A phenylalanine lies at the heart of this site on the bacterial UPF0301 protein CBB66_04070, among loops that offer prolines and aliphatic side chains and near a helical stretch that mixes hydrophobic and charged residues. The binder is a helical minibinder of 68 residues. Nothing here is measured: structures and effects on binding alike come from computational prediction.

Target sequence: MKKLSNNFLIPMPHVNDPIFKQSLIYVCSHDNDGAMGLIINKPISDSKLKEEADSILKETHLHQISPKPNVYFGGPVDLNMGIILHPLDYISKKTIKISKHIGVTSDSKILKDIVTGNGPSMFRLSIGYAGWSNGQLEDEFENGDWLIAPSNPEIIFNMPDEKKWNYINNKLGIDINQFSGHGGFA

Starting binder: MMLKHVDKNLKKNSIEGARQAFFLLVLGYAESDDPKQKKEIKKYMKKAGKILGSLYKKLREKFSNILN

Computed backbone of the complex, before any changes:
């Protein structure tokens, strides 16, 4: 199985886990030791969790940005970890490049740079991430848990979050009809 | 797989672990449309609440001892 960095993962309908149901996951890394991804279509909007999201914006000073940015649920691992997904018009020493166009940065320098107008042109703040151990993503793919779709920066940064799921699934539905019984990659 | 992460966080036996477990449980409850799954999530919420209550009781006892 080829490495899936810089692709989307889409859960198949039989995936009943409530936090991954109807999620669009951007794969940030995939190597022999495992994989890491970010859910990109789930802003924290539940009324019981909104106070925590607002506290995060205050602690990171991003509440000063207008319009106020969303805080995204990136996945269930390490919910005290803030991860910023952004275009590579900004690069710091701690930036991990995912593609020619997209990186992640999780240190405090990017926060200061954003607030002072020296940050990336766009950004997405996530808390937590989706993680797979060695061989786990490969096994889940073989079990038919995931579809794979190519990513692009426009879907990540510019498409409204509520439209992302239906757009990708409609595109995959068209592509699946063109494949001879193979699930997975679109 | 959500509940696996909830259980891992609760096993830390810490205020931060319980907080992260509660976050996932609230999110999962809001996202679930299965009554059996919602019932299981509520069972974990009660477990997390007992752990958090015990931790706060321990902190209050230490604070009271310092002040007295």
């Amino acid at each position: 199985m080829k490495k899936l960095s810089n692709n989307f993962l889409i859960p198949m309908p039989h995936v009943n886990d409530p936090i991954f149901k109807q999620s669009l996951i951007y794969v940030c890394s995939h190597d022999n030791d495992g994989a890491m991804g970010l859910i990109i279509n789930k802003p924290i909007s539940d009324s019981k969790l909104k106070e925590e999201a607002d506290s995060i914006l205050k602690e990171t000073h991003l509440h000063q940005i207008s319009p106020k940015p969303n805080v995204y649920f990136g996945g269930p691992v390490d919910l005290n970890m803030g991860i910023i997904l952004h275009p590579l018009d900004y690069i710091s020493k701690k930036t991990i490049k995912i593609s020619k166009h997209i990186g992640v940065t999780s240190d405090s320098k990017i926060l200061k740079d954003i607030v002072t107008g020296n940050g990336p042109s766009m950004f997405r703040l996530s808390i937590g991430y989706a993680g797979w151990s060695n061989g786990q993503l490969e096994d889940e793919f073989e079990n038919g848990d995931w579809l794979i779709a190519p990513s692009n920066p426009e879907i990540i940064f510019n498409m409204p979050d509520e439209k992302k799921w239906n757009y990708i699934n409609n595109k995959l539905g068209i592509d699946i009809n063109q494949f001879s019984g193979h699930g997975g990659f679109a | 797989m959500m509940l696996k992460h909830v259980d891992k966080n609760l096993k830390k036996n810490s205020i931060e672990g319980a907080r992260q477990a509660f976050f996932l449980l609230v999110l999962g409850y809001a996202e679930s449309d299965d009554p059996k799954q919602k019932k299981e999530i509520k069972k974990y919420m009660k477990k997390a609440g007992k752990i958090l209550g015990s931790l706060y009781k321990k902190l209050r006892e230490k604070f009271s001892n310092i002040l007295n």

At the start, the binder's second helix lays Phe23, Leu24 and Leu27 against that phenylalanine, target Phe73, and its hydrophobic neighbours. Binder Met1 and Met2 cover the target loop from Asp17 to Phe20. Binder Arg19, Glu31 and Asp33 form salt bridges with target Glu52, Lys42 and Lys21, respectively. All substitutions are in the binder, and each mutant is built on the running best and compared with it.

Met2→Val/Val26→Phe is predicted to diminish binding. In the first helix, Val2 keeps methionine's backbone hydrogen bond to target Asp17 and its packing against Pro18 and Ile19. In the second, Phe26 meets target Lys48 and Leu49 just as valine does. Binder Gln37 slips off target Pro18, but otherwise the contacts offer little explanation.

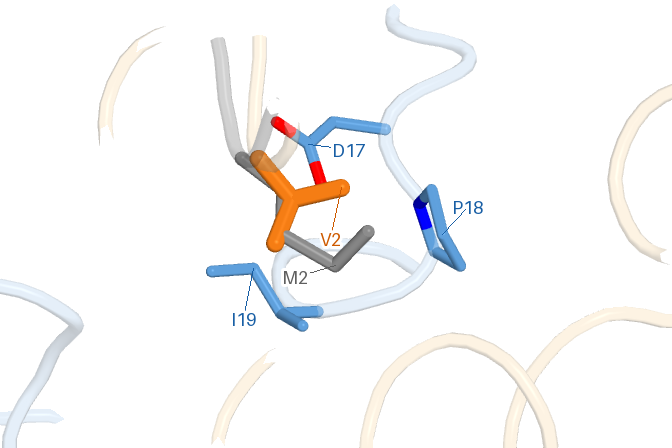
Met2→Val, with the old side chain in gray, the new one in orange, and target Asp17, Pro18 and Ile19 in blue. Here and below, any dashes link polar atoms that lie close in one sampled model; the discussion ignores those that don't recur across predictions.

With Met2→Phe/Gln20→Lys, predicted binding is greatly diminished, and the starting design stays. The binder can no longer be placed reliably. Before the change, Met2 rests on target Pro18 and Ile19, while Gln20 lies against target Leu79 and hydrogen bonds to its backbone. A rigid ring may fit the first spot poorly, or lysine may be a poor stand-in for the amide.

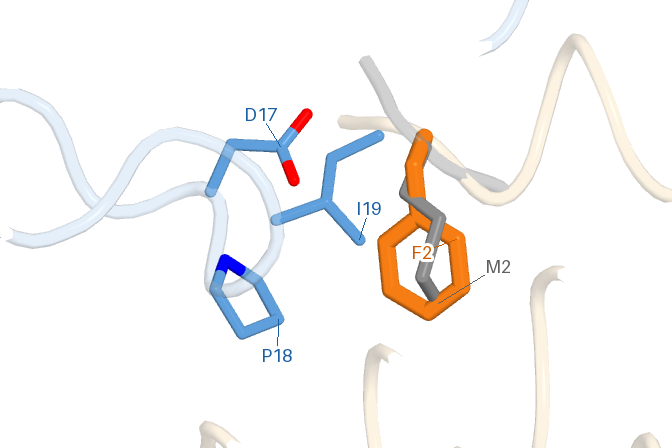
Met2→Phe beside target Asp17, Pro18 and Ile19.

Gly28→Val/Glu31→Trp is predicted to boost binding and becomes the running best. Both positions are in the second helix. Val28 rests against target Pro18, which glycine only grazes. Trp31 gives up glutamate's Pro18 contact and its salt bridge to target Lys42, and instead lies against that lysine and target Phe73. Burying more nonpolar surface may help, but the binder also shifts: its Met2 leaves the target loop as Met1 and Leu3 reach target Pro18, and its His5 reaches target Phe20. Neither substitution can be credited alone.

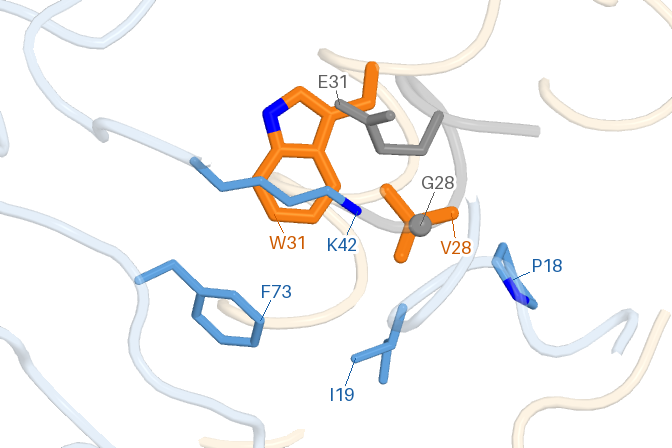
Gly28→Val/Glu31→Trp with target Pro18, Ile19, Lys42 and Phe73.

For Met1→Ser/Lys36→Glu, the prediction is sharply diminished binding. No dependable bound arrangement emerges. Serine removes most of the N-terminal side chain that covers target Pro18, a plausible cost. Lys36, in the third helix, has no lasting contact with the target, though its charge reversal could also contribute.

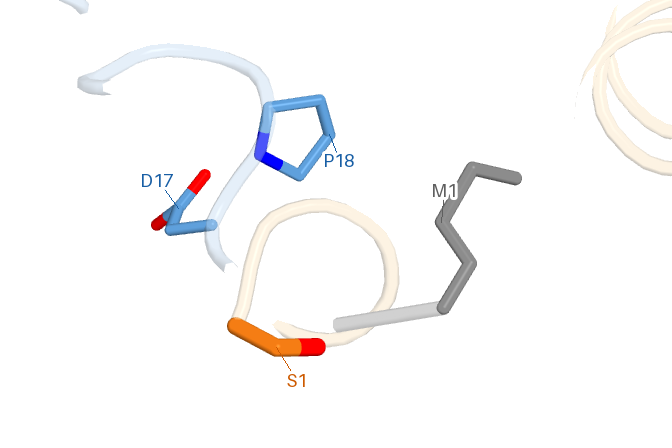
Met1→Ser near target Asp17 and Pro18, with the mutant laid onto the earlier design's pose.

Leu24→Met/Asn65→Gln diminishes modelled binding. Met24 holds on to target Pro76 and Leu79 but trades Phe73 for Ile19. In the binder's fourth helix, Gln65 loses the hydrogen bond that asparagine makes to the backbone of target Lys48. Both substitutions preserve the general chemistry, so branching or length probably matters at one or both positions.

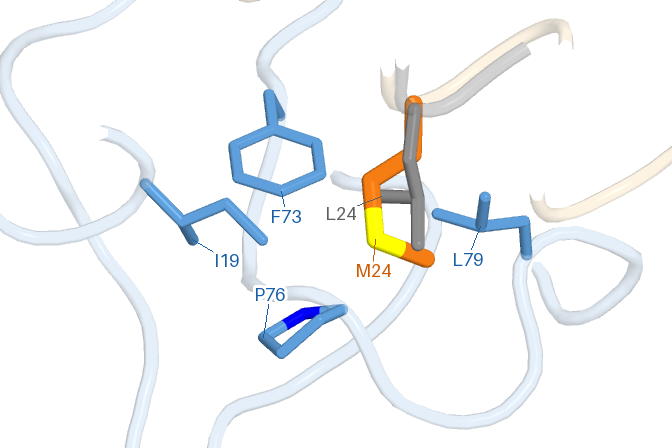
Leu24→Met among target Ile19, Phe73, Pro76 and Leu79.

Asp7→Glu/Val28→Gly brings a predicted boost and is carried forward, along with Trp31. Position 7, in the first helix, has no persistent target partner with either acid, and the restored glycine only skims target Pro18 and Ile19. The N-terminus rearranges: binder Met1 regains its backbone hydrogen bond to target Asp17 and its packing against Asp17 and Phe20, while the contacts that binder Met1, Leu3 and His5 acquired in the earlier shift disappear. Glycine may leave the target loop room to settle, although an indirect effect of Glu7 cannot be excluded.

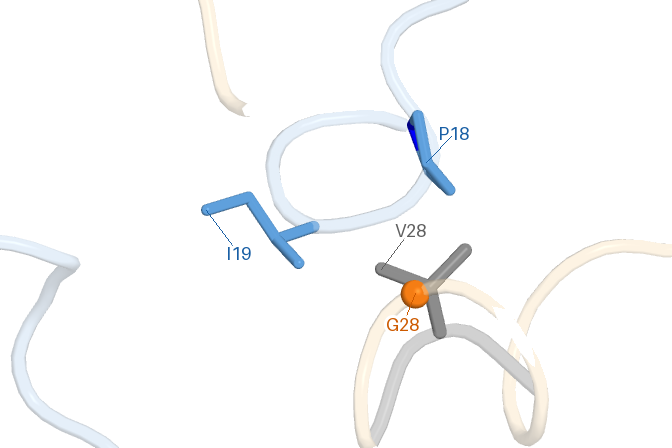
Val28→Gly facing target Pro18 and Ile19.

Gly28→Ser/Ile66→Glu is expected to diminish binding substantially. Ser28 gains contact with target Pro18, but Glu66, in the fourth helix, abandons isoleucine's packing against target Lys48 and Leu49. Target Glu52 also switches its salt bridge from binder Lys62 to binder Arg19. A carboxylate is an unlikely match for that nonpolar contact and may loosen the fourth helix, though the serine could share the blame.

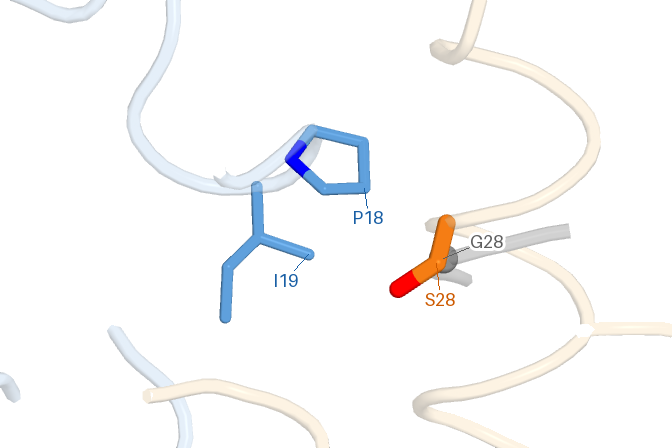
Gly28→Ser next to target Pro18 and Ile19.

Under Glu16→Phe/Asn65→Ser, computed binding diminishes steeply. Phe16, in the second helix, still touches target Asn80 but cannot reproduce glutamate's hydrogen bond to it. Ser65 drops the bond to the backbone of target Lys48. Binder Gln20, Lys62 and Ile66 also lose their respective hydrogen bond, salt bridge and packing with target Leu79, Glu52 and Lys48. New contact between binder Val26 and target Leu49 apparently does not compensate.

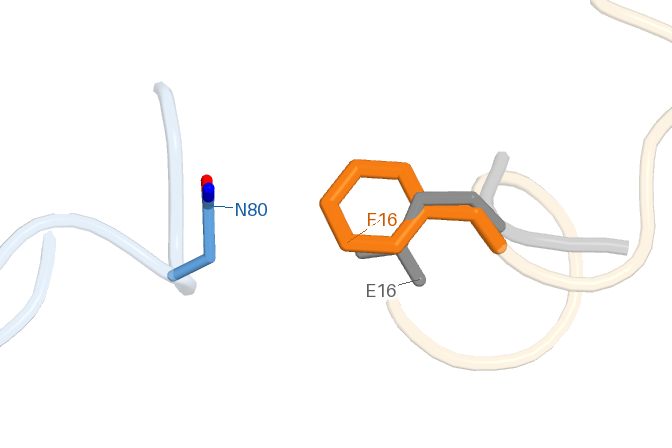
Glu16→Phe alongside target Asn80.

Glu16→Arg/Ser32→Asn is predicted to diminish binding severely. The modelled complex is too uncertain for new contacts to be read. Arginine puts a longer, oppositely charged side chain where glutamate hydrogen bonds to target Asn80. Asparagine enlarges a binder loop residue that only brushes target Pro18 and Lys21. Either a broken bond or crowding could be responsible.

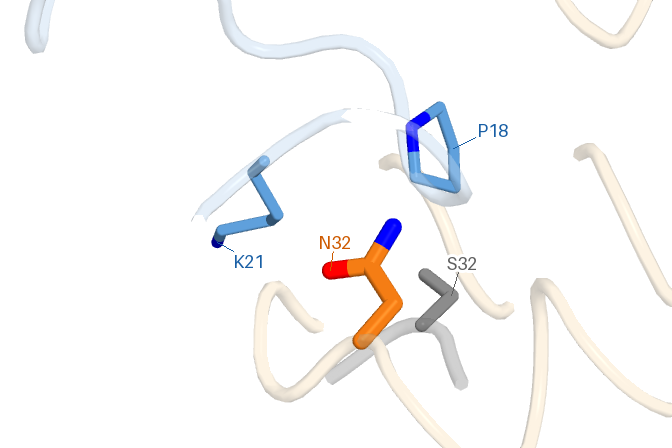
Ser32→Asn near target Pro18 and Lys21.

Glu61→Lys/Asn65→Ser leaves predicted binding much diminished. Position 61, in the fourth helix, holds no stable target contact before or after. Ser65 again lacks the bond to the backbone of target Lys48, and again binder Lys62 loses its salt bridge to target Glu52 and binder Ile66 leaves target Lys48. Binder Trp31 also loses a backbone hydrogen bond to target Lys21. The pattern shared by both serine mutants suggests that Asn65 helps seat the fourth helix.

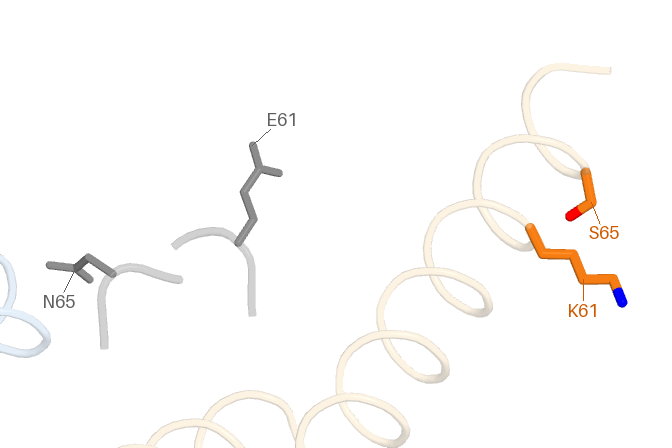
Glu61→Lys/Asn65→Ser, with the old binder laid onto the new pose and no target residue close enough to draw.

In Leu24→Tyr/Ser32→Phe, binding is predicted to diminish by a wide margin. The binder finds no convincing placement. Leu24 normally nestles among target Phe73, Pro76 and Leu79, where a long ring with a polar tip may not fit. Phenylalanine at position 32 could likewise crowd target Pro18 and Lys21.

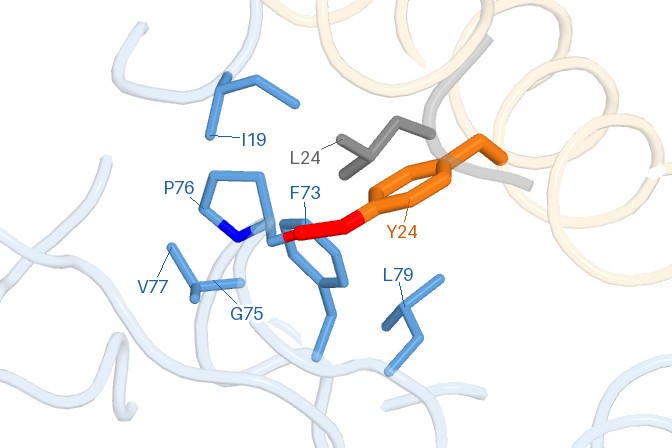
Leu24→Tyr with target residues including Ile19, Phe73, Pro76 and Leu79.

Met2→Lys/Gly28→Tyr strongly diminishes computed binding. Tyr28 looks productive, hydrogen bonding to target Asp17 and lying across Asp17, Pro18 and Ile19. However, Lys2 keeps none of methionine's hold on those residues, and binder Met1 moves from target Asp17 and Phe20 to Pro18. The tyrosine may compete with the N-terminus for the same loop, and a charged lysine probably suits that nonpolar patch poorly.

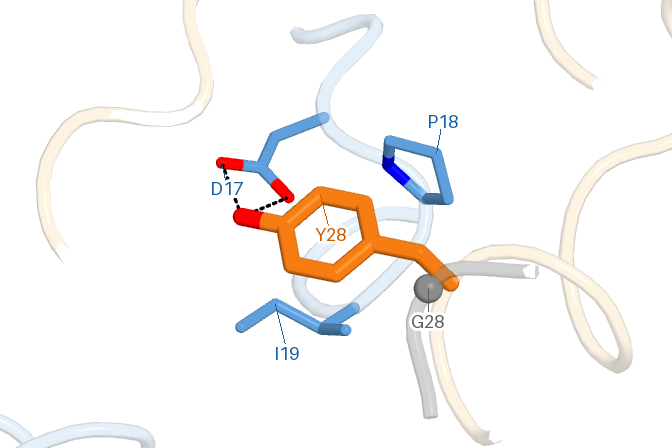
Gly28→Tyr against target Asp17, Pro18 and Ile19.

Lys46→Glu/Arg60→Met is predicted to boost binding, and both substitutions join the running best. Neither position, in the third and fourth helices respectively, engages the target consistently before or after. Elsewhere, binder Arg19 gains a salt bridge to target Glu52 and binder Phe23 gains packing against target Ile44 and Leu49, while binder Ile66 leaves target Lys48. Lower positive charge or subtly altered helix packing might be at work, but the contacts do not reveal the cause.

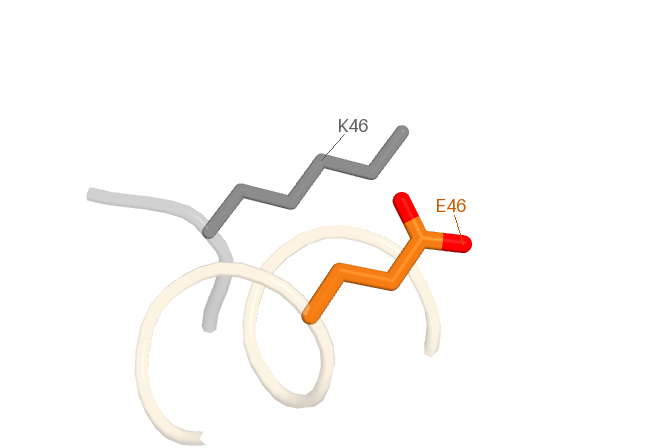
Lys46→Glu, with no target residue near enough to be shown.

With Leu24→Met/Gly28→Leu, expected binding is heavily diminished. Met24 again loses target Phe73 while retaining Pro76 and Leu79. Leu28 presses against target Pro18 and Ile19, but binder Met1 lets go of target Asp17 and binder Met2 of target Pro18. As with valine and tyrosine, bulk at position 28 coincides with displaced N-terminal contacts, which may compound the loss at position 24.

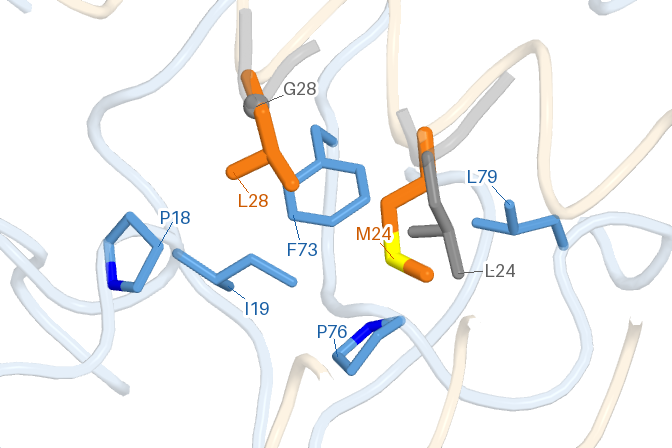
Leu24→Met/Gly28→Leu with target Pro18, Ile19, Phe73, Pro76 and Leu79.

Trp31→Glu/Gln37→Glu leaves predicted binding about unchanged and is not adopted. Glu31 keeps the backbone hydrogen bond to target Lys21 and touches Pro18 in place of tryptophan's partners, target Ile19, Lys42 and Phe73. In the third helix, Glu37 stays on target Pro18 but loses the bond to the backbone of target Asn16. Binder Phe23 gains target Leu79, and binder Asn65 loses a hydrogen bond to target Asp46. Tryptophan thus appears dispensable, at least alongside Glu37.

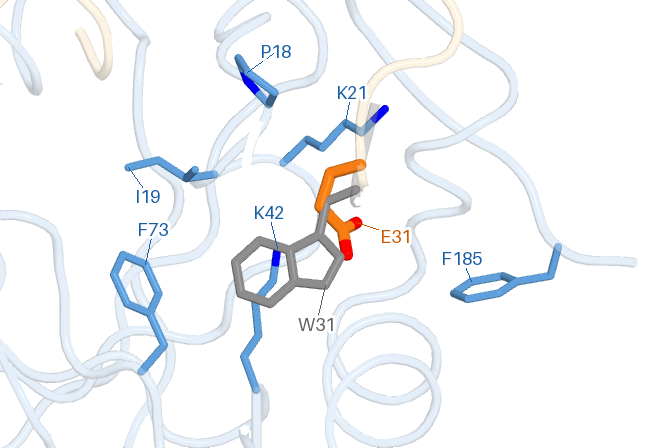
Trp31→Glu with target residues including Pro18, Ile19, Lys21, Lys42 and Phe73.

Gln20→Val/Trp31→Leu is predicted to diminish binding markedly. Valine's side chain cannot hydrogen bond to the backbone of target Leu79 and hardly reaches that residue, while Leu31 retains only target Ile19. Binder Arg19 loses its salt bridge to target Glu52, and binder Phe23 loses target Ile44 and Leu49. Since tryptophan can be replaced in another pairing, suspicion falls on losing Gln20, though leucine may carry its own cost.

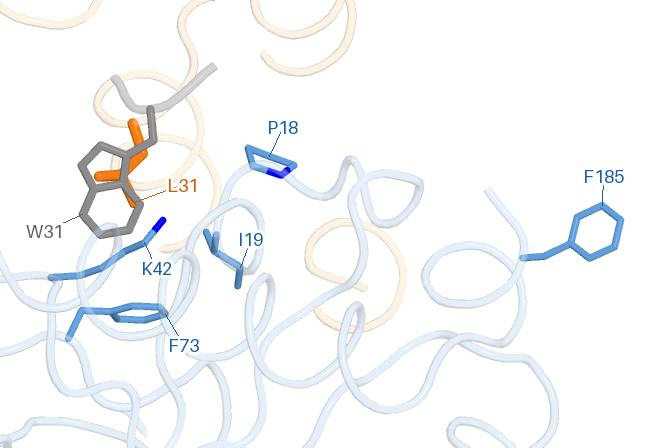
Trp31→Leu with target residues including Pro18, Ile19, Lys42 and Phe73.

The best design overall carries Asp7→Glu/Glu31→Trp/Lys46→Glu/Arg60→Met. Together these are predicted to boost binding greatly over the start, and the interface is modelled with confidence.

Final binder: MMLKHVEKNLKKNSIEGARQAFFLLVLGYAWSDDPKQKKEIKKYMEKAGKILGSLYKKLMEKFSNILN

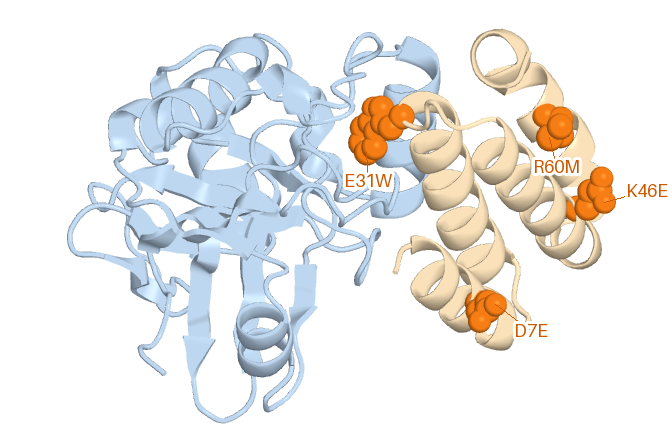
The final complex, with the target in pale blue, the binder in pale orange and the side chains that differ from the start as orange spheres.

The predictions favor a hydrophobic face on the binder's second helix. Its Phe23, never varied, sits among target Ile44, Leu49, Ala53, Ile56 and Ile127, its Val26 meets target Leu49, and its Leu24 and Leu27 cover target Phe73. Tryptophan at position 31 extends this face, although glutamate fares similarly when paired with Glu37. For the target loop from Asp17 to Phe20, the favored arrangement is flexible, nonpolar methionines at binder positions 1 and 2, with glycine at 28 leaving room.

Around that core, the predictions favor well-placed polar groups: binder Gln20 for the backbone of target Leu79, binder Asn65 for target Asp46 or the Lys48 backbone, and positively charged binder Arg19 and Lys62 for target Glu52. Positions away from the interface also deserve attention, as Glu46 and Met60 together suggest. The predictions disfavor replacing either N-terminal methionine, Glu16, Gln20, Leu24 or Asn65, enlarging Gly28 or Ser32, and putting an acid at position 66. Because every substitution comes paired with another, each of these preferences remains an inference.